The site on the inhibitor of vertebrate lysozyme poses a mixed chemical problem: a binder must cover a patch of aliphatic side chains and prolines while accommodating the arginines and aspartates around it. All structures and effects on binding described here are computed predictions, not laboratory measurements.

Target sequence: MRKRILAIAAALSLSAAPICAQTASTSLAGNYLPSVLAASPAHRDSLMEMIKGQPGLPFWVRALVRQPRYVALASEEVAVKDKRMQLFRACEPRTCETSWIRVLYSEDGKRALLYVSDAKLGIKIFGDPTPEELTFLVRP

Starting minibinder: GYTEAEGRRQVLRNYLLIEEYVERRLGDRPITRAQVRRLRREVLALAEARKRAGDPPFAGLSERQFDVIFDYYIARRKRRVRRLRRAAGLPPA

Predicted structure:
């Protein structure tokens, strides 16, 4: 009787909650930035701490957690030299060519790197990426 | 339109050009605002010459992309120099 596993769903929220918050398991390529920021304190806190109080950011970037109405692409796992990292791409709706970001995370989400490109506000880089990390953040 | 891999090679080659040019002239010494302005102009001219010559890693260089990479390098270099001076017991630059 597989339907009696409803109690197991509750147990999954206790023992396997990171799976339901699969965004907290950042090794899974294909996740989306708004989902990851909603479910993972590590990804959320590292990003928000990095940009807190910084001038020159578009509103939609400041509101990445609170108002996730932006366009997001499925994440990619990338190899940066010897490290696996997670690359997220997002943009402002209807203006993706003029306002976009890339975020590169360590596997545990505790180290965030951010590249913001906005036609009016210019370009901002956060998190002190290495040159190799920077190559994944700059859109060709 | 570059592919992602081509774009990554371009960014890295521009960074290495900037690094080599500045480090050859200054090594671990602090950099002044006047030197930043001068070196930016000099390295940009070199990168654009490489672009005009059709060097593949420089062929798609925009001045905006170069400025981003250059400013990024300078910021990292300033942090490195500050750390080196502190480790050597020298006053801040």
């Amino acid at each position: 009787m597989r339907k009696r596993i409803l109690a197991i769903a509750a147990a999954l929220s206790l023992s396997a909650a990171p799976i339901c918050a699969q965004t907290a398991s950042t090794s899974l390529a294909g996740n989306y930035l708004p989902s990851v920021l909603a479910a993972s304190p590590a990804h959320r806190d590292s990003l928000m701490e990095m940009i807190k109080g910084q001038p020159g950011l578009p509103f939609w970037v400041r509101a990445l957690v609170r108002q996730p109405r932006y366009v997001a692409l499925a994440s990619e796992e990338v190899a940066v030299k010897d490290k696996r990292m997670q690359l997220f791409r997002a943009c402002e709706p209807r203006t993706c060519e003029t306002s976009w970001i890339r975020v590169l995370y360590s596997e545990d989400g505790k180290r965030a790197l951010l590249y913001v490109s906005d036609a009016k506000l210019g370009i901002k880089i956060f998190g002190d990426p290495t040159p190799e990390e920077l190559t994944f953040l700059v859109r060709p | 339109g570059y592919t992602e891999a081509e774009g990554r090679r371009q960014v890295l080659r521009n960074y290495l050009l900037i690094e080599e040019y500045v480090e050859r002239r200054l090594g671990d010494r602090p950099i002044t605002r006047a030197q930043v302005r001068r070196l930016r102009r000099e390295v940009l001219a070199l990168a654009e010459a490489r672009k005009r010559a059709g060097d593949p890693p420089f062929a798609g260089l925009s001045e905006r992309q170069f400025d981003v990479i250059f400013d990024y390098y300078i910021a990292r270099r300033k942090r490195r120099v500050r750390r080196l001076r502190r480790a050597a017991g020298l006053p801040p630059a």

From the binder's first helix, R8, V11 and Y15 lie along target P131, T135, F136 and V138, while E4 pairs with target R102. From its third helix, V68 and Y72 cover target Y115, I123, I125, P129 and L134, while R76 and R79 pair with target D128. Each variant is built on and compared with the best design so far, the incumbent.

## Variant 1

It is through T3Y+R8Y+R64E that the binder is modified, and its predicted affinity falls sharply. Previously, R8 lay against target T135 and F136, R64 grazed target S117 and I123, and T3 had no stable partner. The variant cannot be placed reliably, so its contacts cannot apportion the blame.

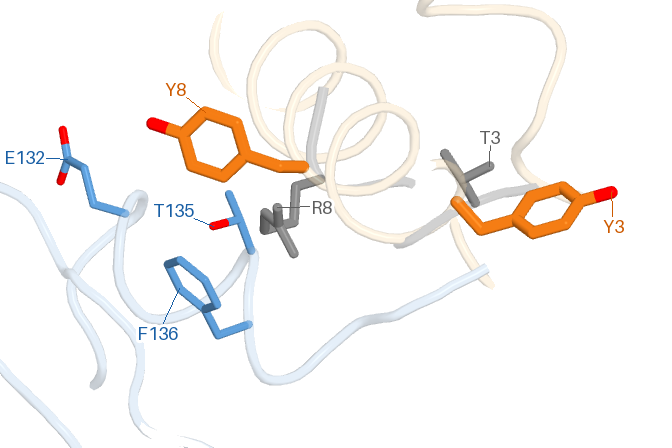
R8Y and T3Y, with old side chains gray, new ones orange, and target E132, T135 and F136 blue. These views use one predicted model apiece and draw its polar contacts as dashes; some don't hold up in repeat predictions, and the text doesn't count them.

## Variant 2

The G7I+V68W variant's engagement with the target is predicted to fade. I7 reaches target V138 and P140, while W68 hydrogen-bonds to target Y115 and extends to I125, L134 and V138. These added contacts do not explain the decline, though the extra bulk may disturb how the helices sit.

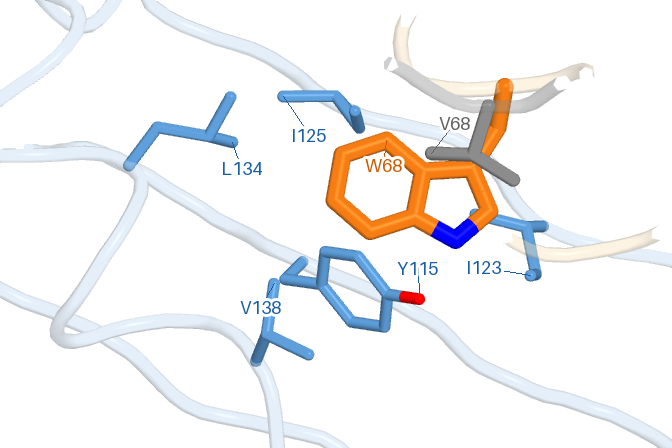
V68W with target Y115, I123, I125, L134 and V138.

## Variant 3

Introduced into the binder, V11H+L12S+Y72L gives a modelled affinity that is severely compromised. No dependable pose emerges. Polar side chains replace hydrophobic ones facing target P131, T135 and V138, and leucine cannot make tyrosine's hydrogen bond to the target P129 backbone. Any of these could contribute.

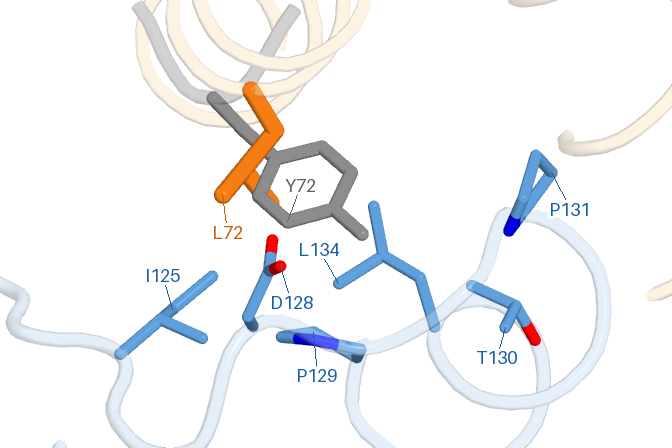
Y72L with target I125, P129 and L134.

## Variant 4

With E4L+R8K+L12F, predicted affinity drops steeply. Leucine cannot keep E4's salt bridge to target R102, lysine lacks arginine's flat guanidinium group, and phenylalanine adds bulk near target P131 and T135. The binder's placement becomes uncertain, and the starting design remains the incumbent.

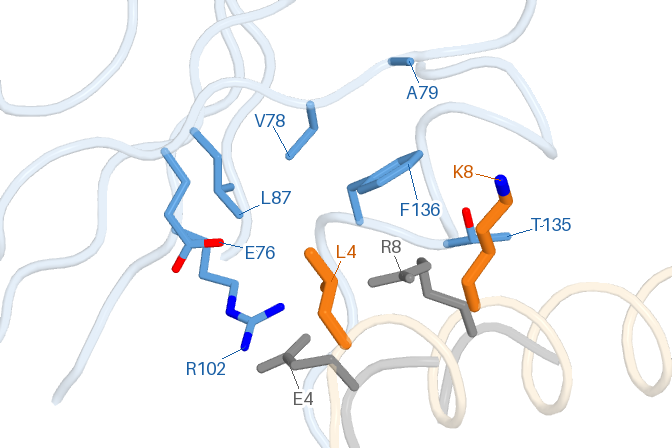
E4L and R8K with target residues including R102, T135 and F136.

## Variant 5

The P57D+Q65E variant's engagement is predicted to intensify. Where Q65 only brushed target V138, E65 forms a salt bridge with target R139, which also gains a hydrogen bond to the binder's G60 backbone. Position 57 has no lasting contact before or after, so charge pairing is the likelier cause, though it is not isolated. Both changes carry forward.

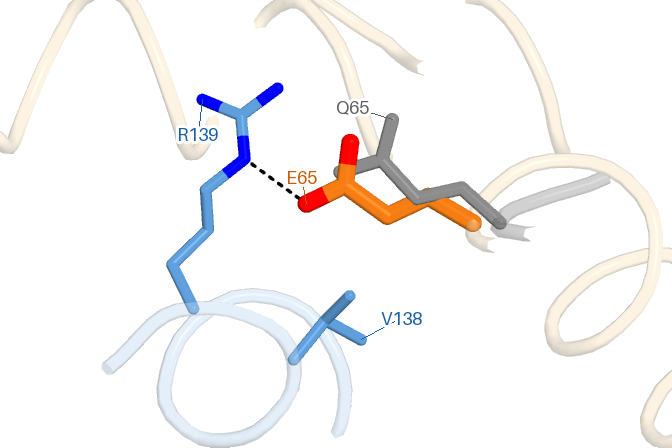
Q65E with target V138 and R139.

## Variant 6

Introducing E4F+G7W+R8V leaves computed affinity badly compromised. In the incumbent, E4 and G7 lightly touch target R102 and R139, respectively, and R8 rests on target T135 and F136. Large rings may crowd this edge and valine may be too short, but there is no trustworthy pose to check.

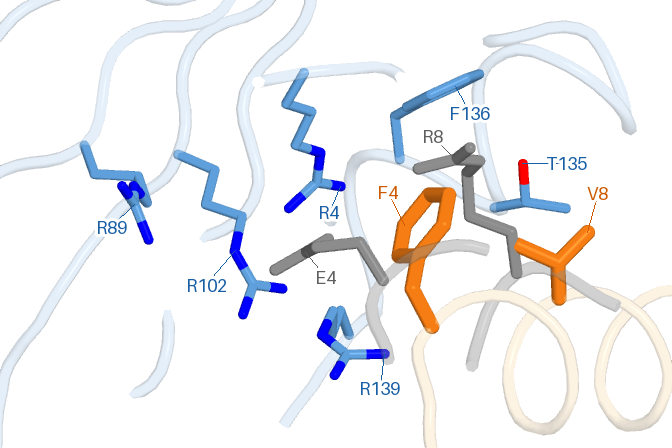
E4F and R8V with target R89, R102, T135, F136 and R139.

## Variant 7

The binder is modified through R8F alone, and its predicted affinity plunges. R8's contacts with target T135 and F136 give way to an unresolved binding arrangement. Phenylalanine might seem a natural partner for target F136, yet a rigid ring apparently suits this position poorly.

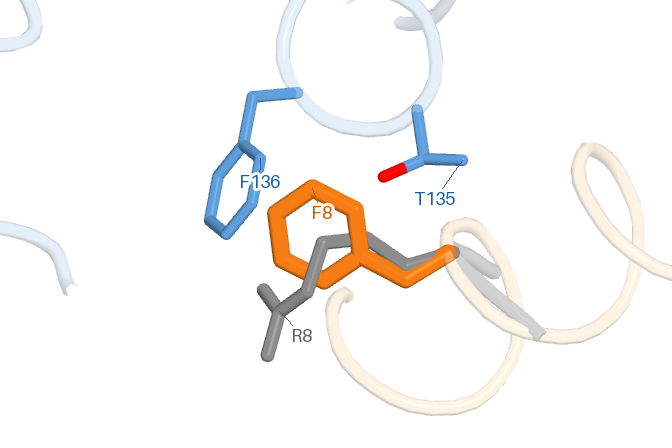
R8F laid onto the incumbent's pose, with target T135 and F136.

## Variant 8

The L12I variant's engagement is expected to weaken. Isoleucine keeps leucine's contact with target P131 and adds T135. Elsewhere, binder R79 settles against target D128, but binder Y72 loses target I125. Branching nearer the backbone may shift the binder enough to loosen that hydrophobic contact.

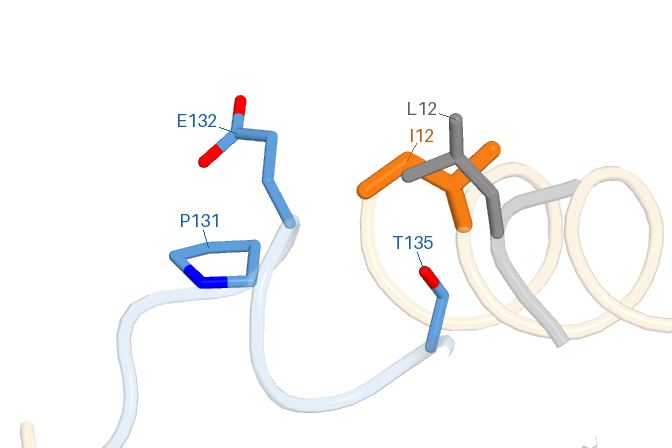
L12I with target P131, E132 and T135.

## Variant 9

Introduced by itself, R8Y gives a greatly reduced predicted affinity. Tyrosine meets target T135 and F136 just as arginine does, so the contacts offer no explanation. Together with R8F, the result suggests a problem with aromatic shape that a hydroxyl does not rescue.

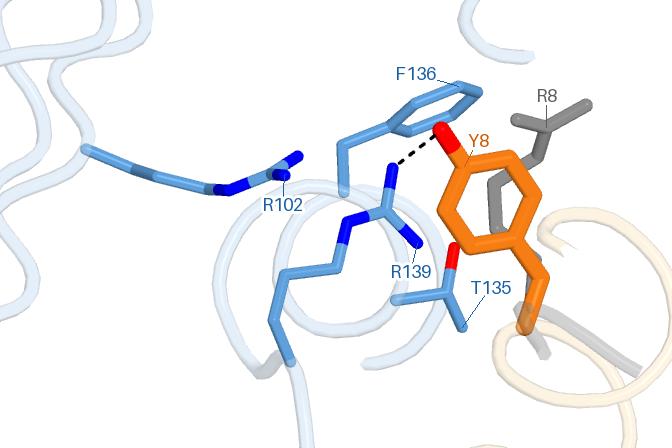
R8Y with target R102, T135, F136 and R139.

## Variant 10

With R8W+R64F, modelled affinity falls a long way. Rings replace flexible arginines that lay against target T135, F136 and I123, and the binder finds no convincing position. This fits the earlier aromatic changes at binder position 8, although R64F may share responsibility.

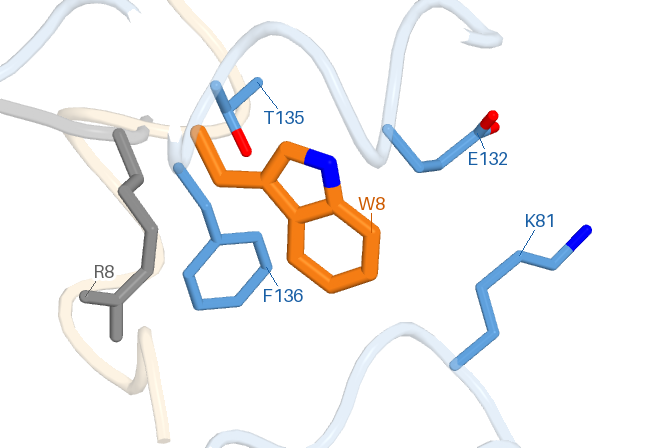
R8W with target K81, E132, T135 and F136.

## Variant 11

The V11N+Y72K+R76K variant's predicted engagement fades drastically. An amide replaces the valine facing target T135 and V138, a charge replaces the ring over target I125 and P129, and the partner of target D128 is shortened. Burying polar groups is a plausible cost, but the pose is too uncertain to confirm it.

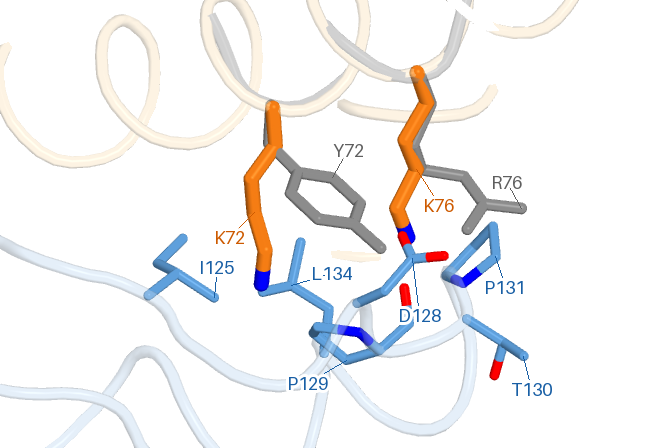
R76K and Y72K laid onto the incumbent's pose, with target I125, D128, P129 and L134.

## Variant 12

Introduced into the binder, R76A gives a computed affinity that is roughly conserved. Alanine surrenders the salt bridge to target D128 and the hydrogen bond to the target P129 backbone. These seem dispensable, perhaps because water competes for them or because binder R79 lies near the same aspartate. The incumbent keeps R76.

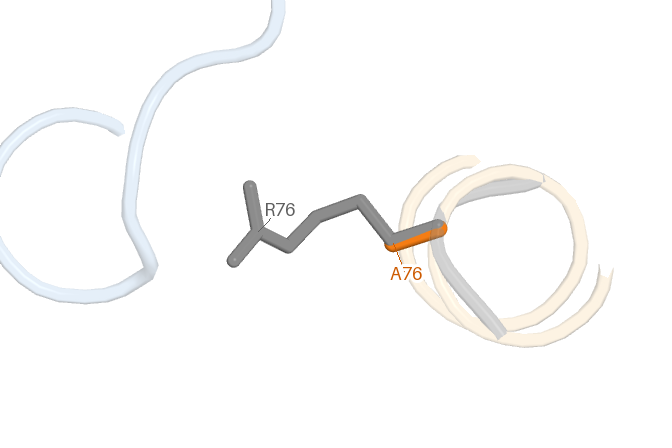
R76A, with the old binder laid onto the new pose and no target residue near enough to draw.

## Variant 13

It is through Y72V that the binder is modified, and its predicted affinity rises. Valine retains target I125 and P129 and adds L134, while binder E65 closes against target V138 and binder R79 against target D128. A compact hydrophobic side chain probably lets the third helix seat better. This variant becomes the incumbent.

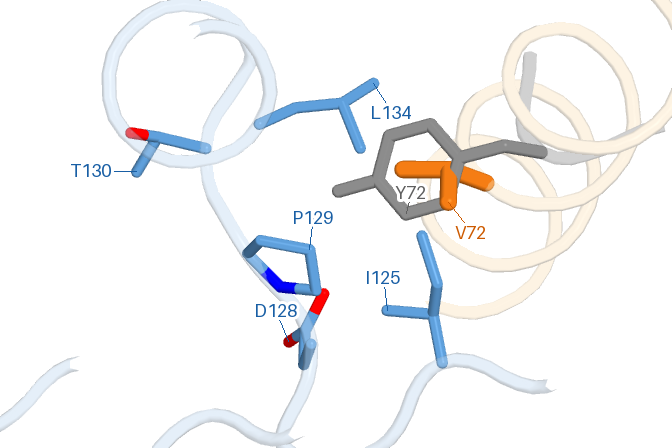
Y72V with target I125, D128, P129 and L134.

## Variant 14

The V68Y variant's engagement is predicted to fade severely. Tyrosine keeps valine's contacts with target I123 and I125 and hydrogen-bonds to the I123 backbone. However, binder V11 and L61 lose target R139, and binder V72 loses target P129. The ring may prop the interface open, costing more than its hydrogen bond returns.

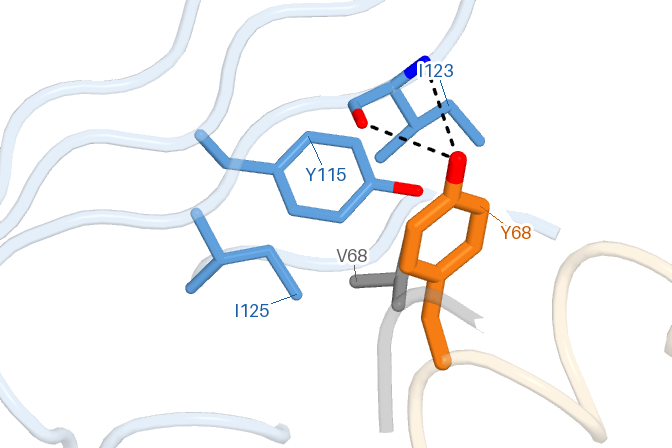
V68Y with target Y115, I123 and I125.

## Variant 15

Introducing R13A+A59T+S62R improves modelled affinity. None of the old side chains held a steady contact, and of the new ones only R62 skims target P140. Elsewhere, binder Y2 meets target P140, and binder E4 gains a salt bridge to target R102 and a backbone hydrogen bond to target R139, which leaves binder V11, G60 and L61. The benefit looks indirect and cannot be assigned to one change. All three carry forward.

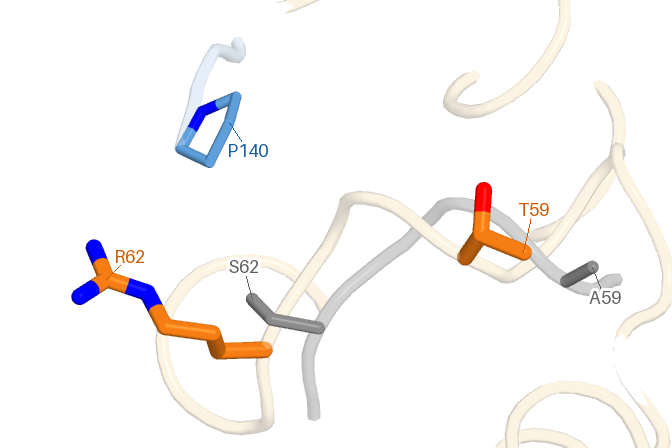
S62R and A59T with target P140.

## Variant 16

With R8Q, predicted affinity holds about steady. Glutamine preserves the contacts with target T135 and F136 and removes a positive charge near target R139, without evident net gain. A flexible polar side chain thus seems sufficient here, even uncharged. The incumbent keeps R8.

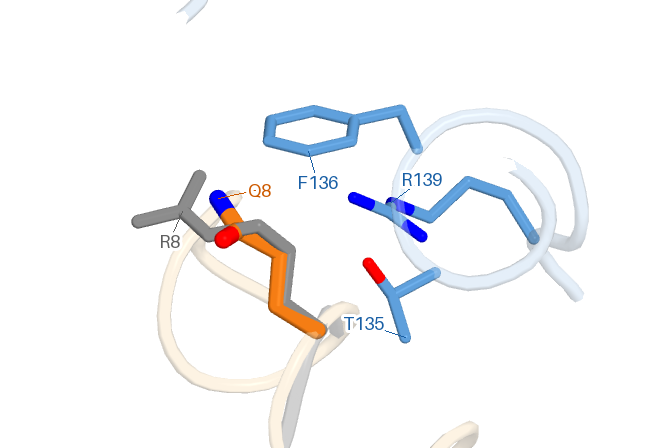
R8Q with target T135, F136 and R139.

## What the target wants

The best design is variant 15, which carries R13A+P57D+A59T+S62R+Q65E+Y72V. It ranks far above the start in the predictions, and its interface is modelled with confidence.

Final sequence: GYTEAEGRRQVLANYLLIEEYVERRLGDRPITRAQVRRLRREVLALAEARKRAGDPDFTGLREREFDVIFDVYIARRKRRVRRLRRAAGLPPA

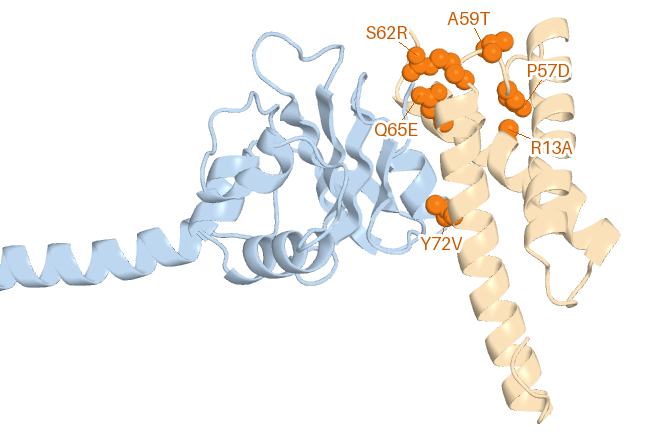
The final complex, with the target pale blue, the binder pale orange, and side chains that differ from the start as orange spheres.

The predictions favor a compact hydrophobic centre. Binder valines 68 and 72 together cover target I123, I125, P129 and L134, while binder V11, Y15 and I69 extend the cover over target P131, T135 and V138. Leucine is preferred to isoleucine at binder position 12, and position 8 accepts arginine or glutamine against target T135 and F136.

At the rim, the favored design pairs opposite charges: binder E4 with target R102 and R139, and binder R79 with target D128. Individual salt bridges deserve caution, however. Binder R76 can give up its bridge at little predicted cost, and binder E65, initially paired with target R139, ends up against target I123, V138 and P140.

The predictions argue against aromatic rings at binder positions 8 and 68. They also disfavor polar replacements at 11, a charge at 72 and hydrophobic replacements at 4, though that evidence comes only from combined changes. On this surface, they favor side chains that let both helices sit closely over larger ones that merely add contacts.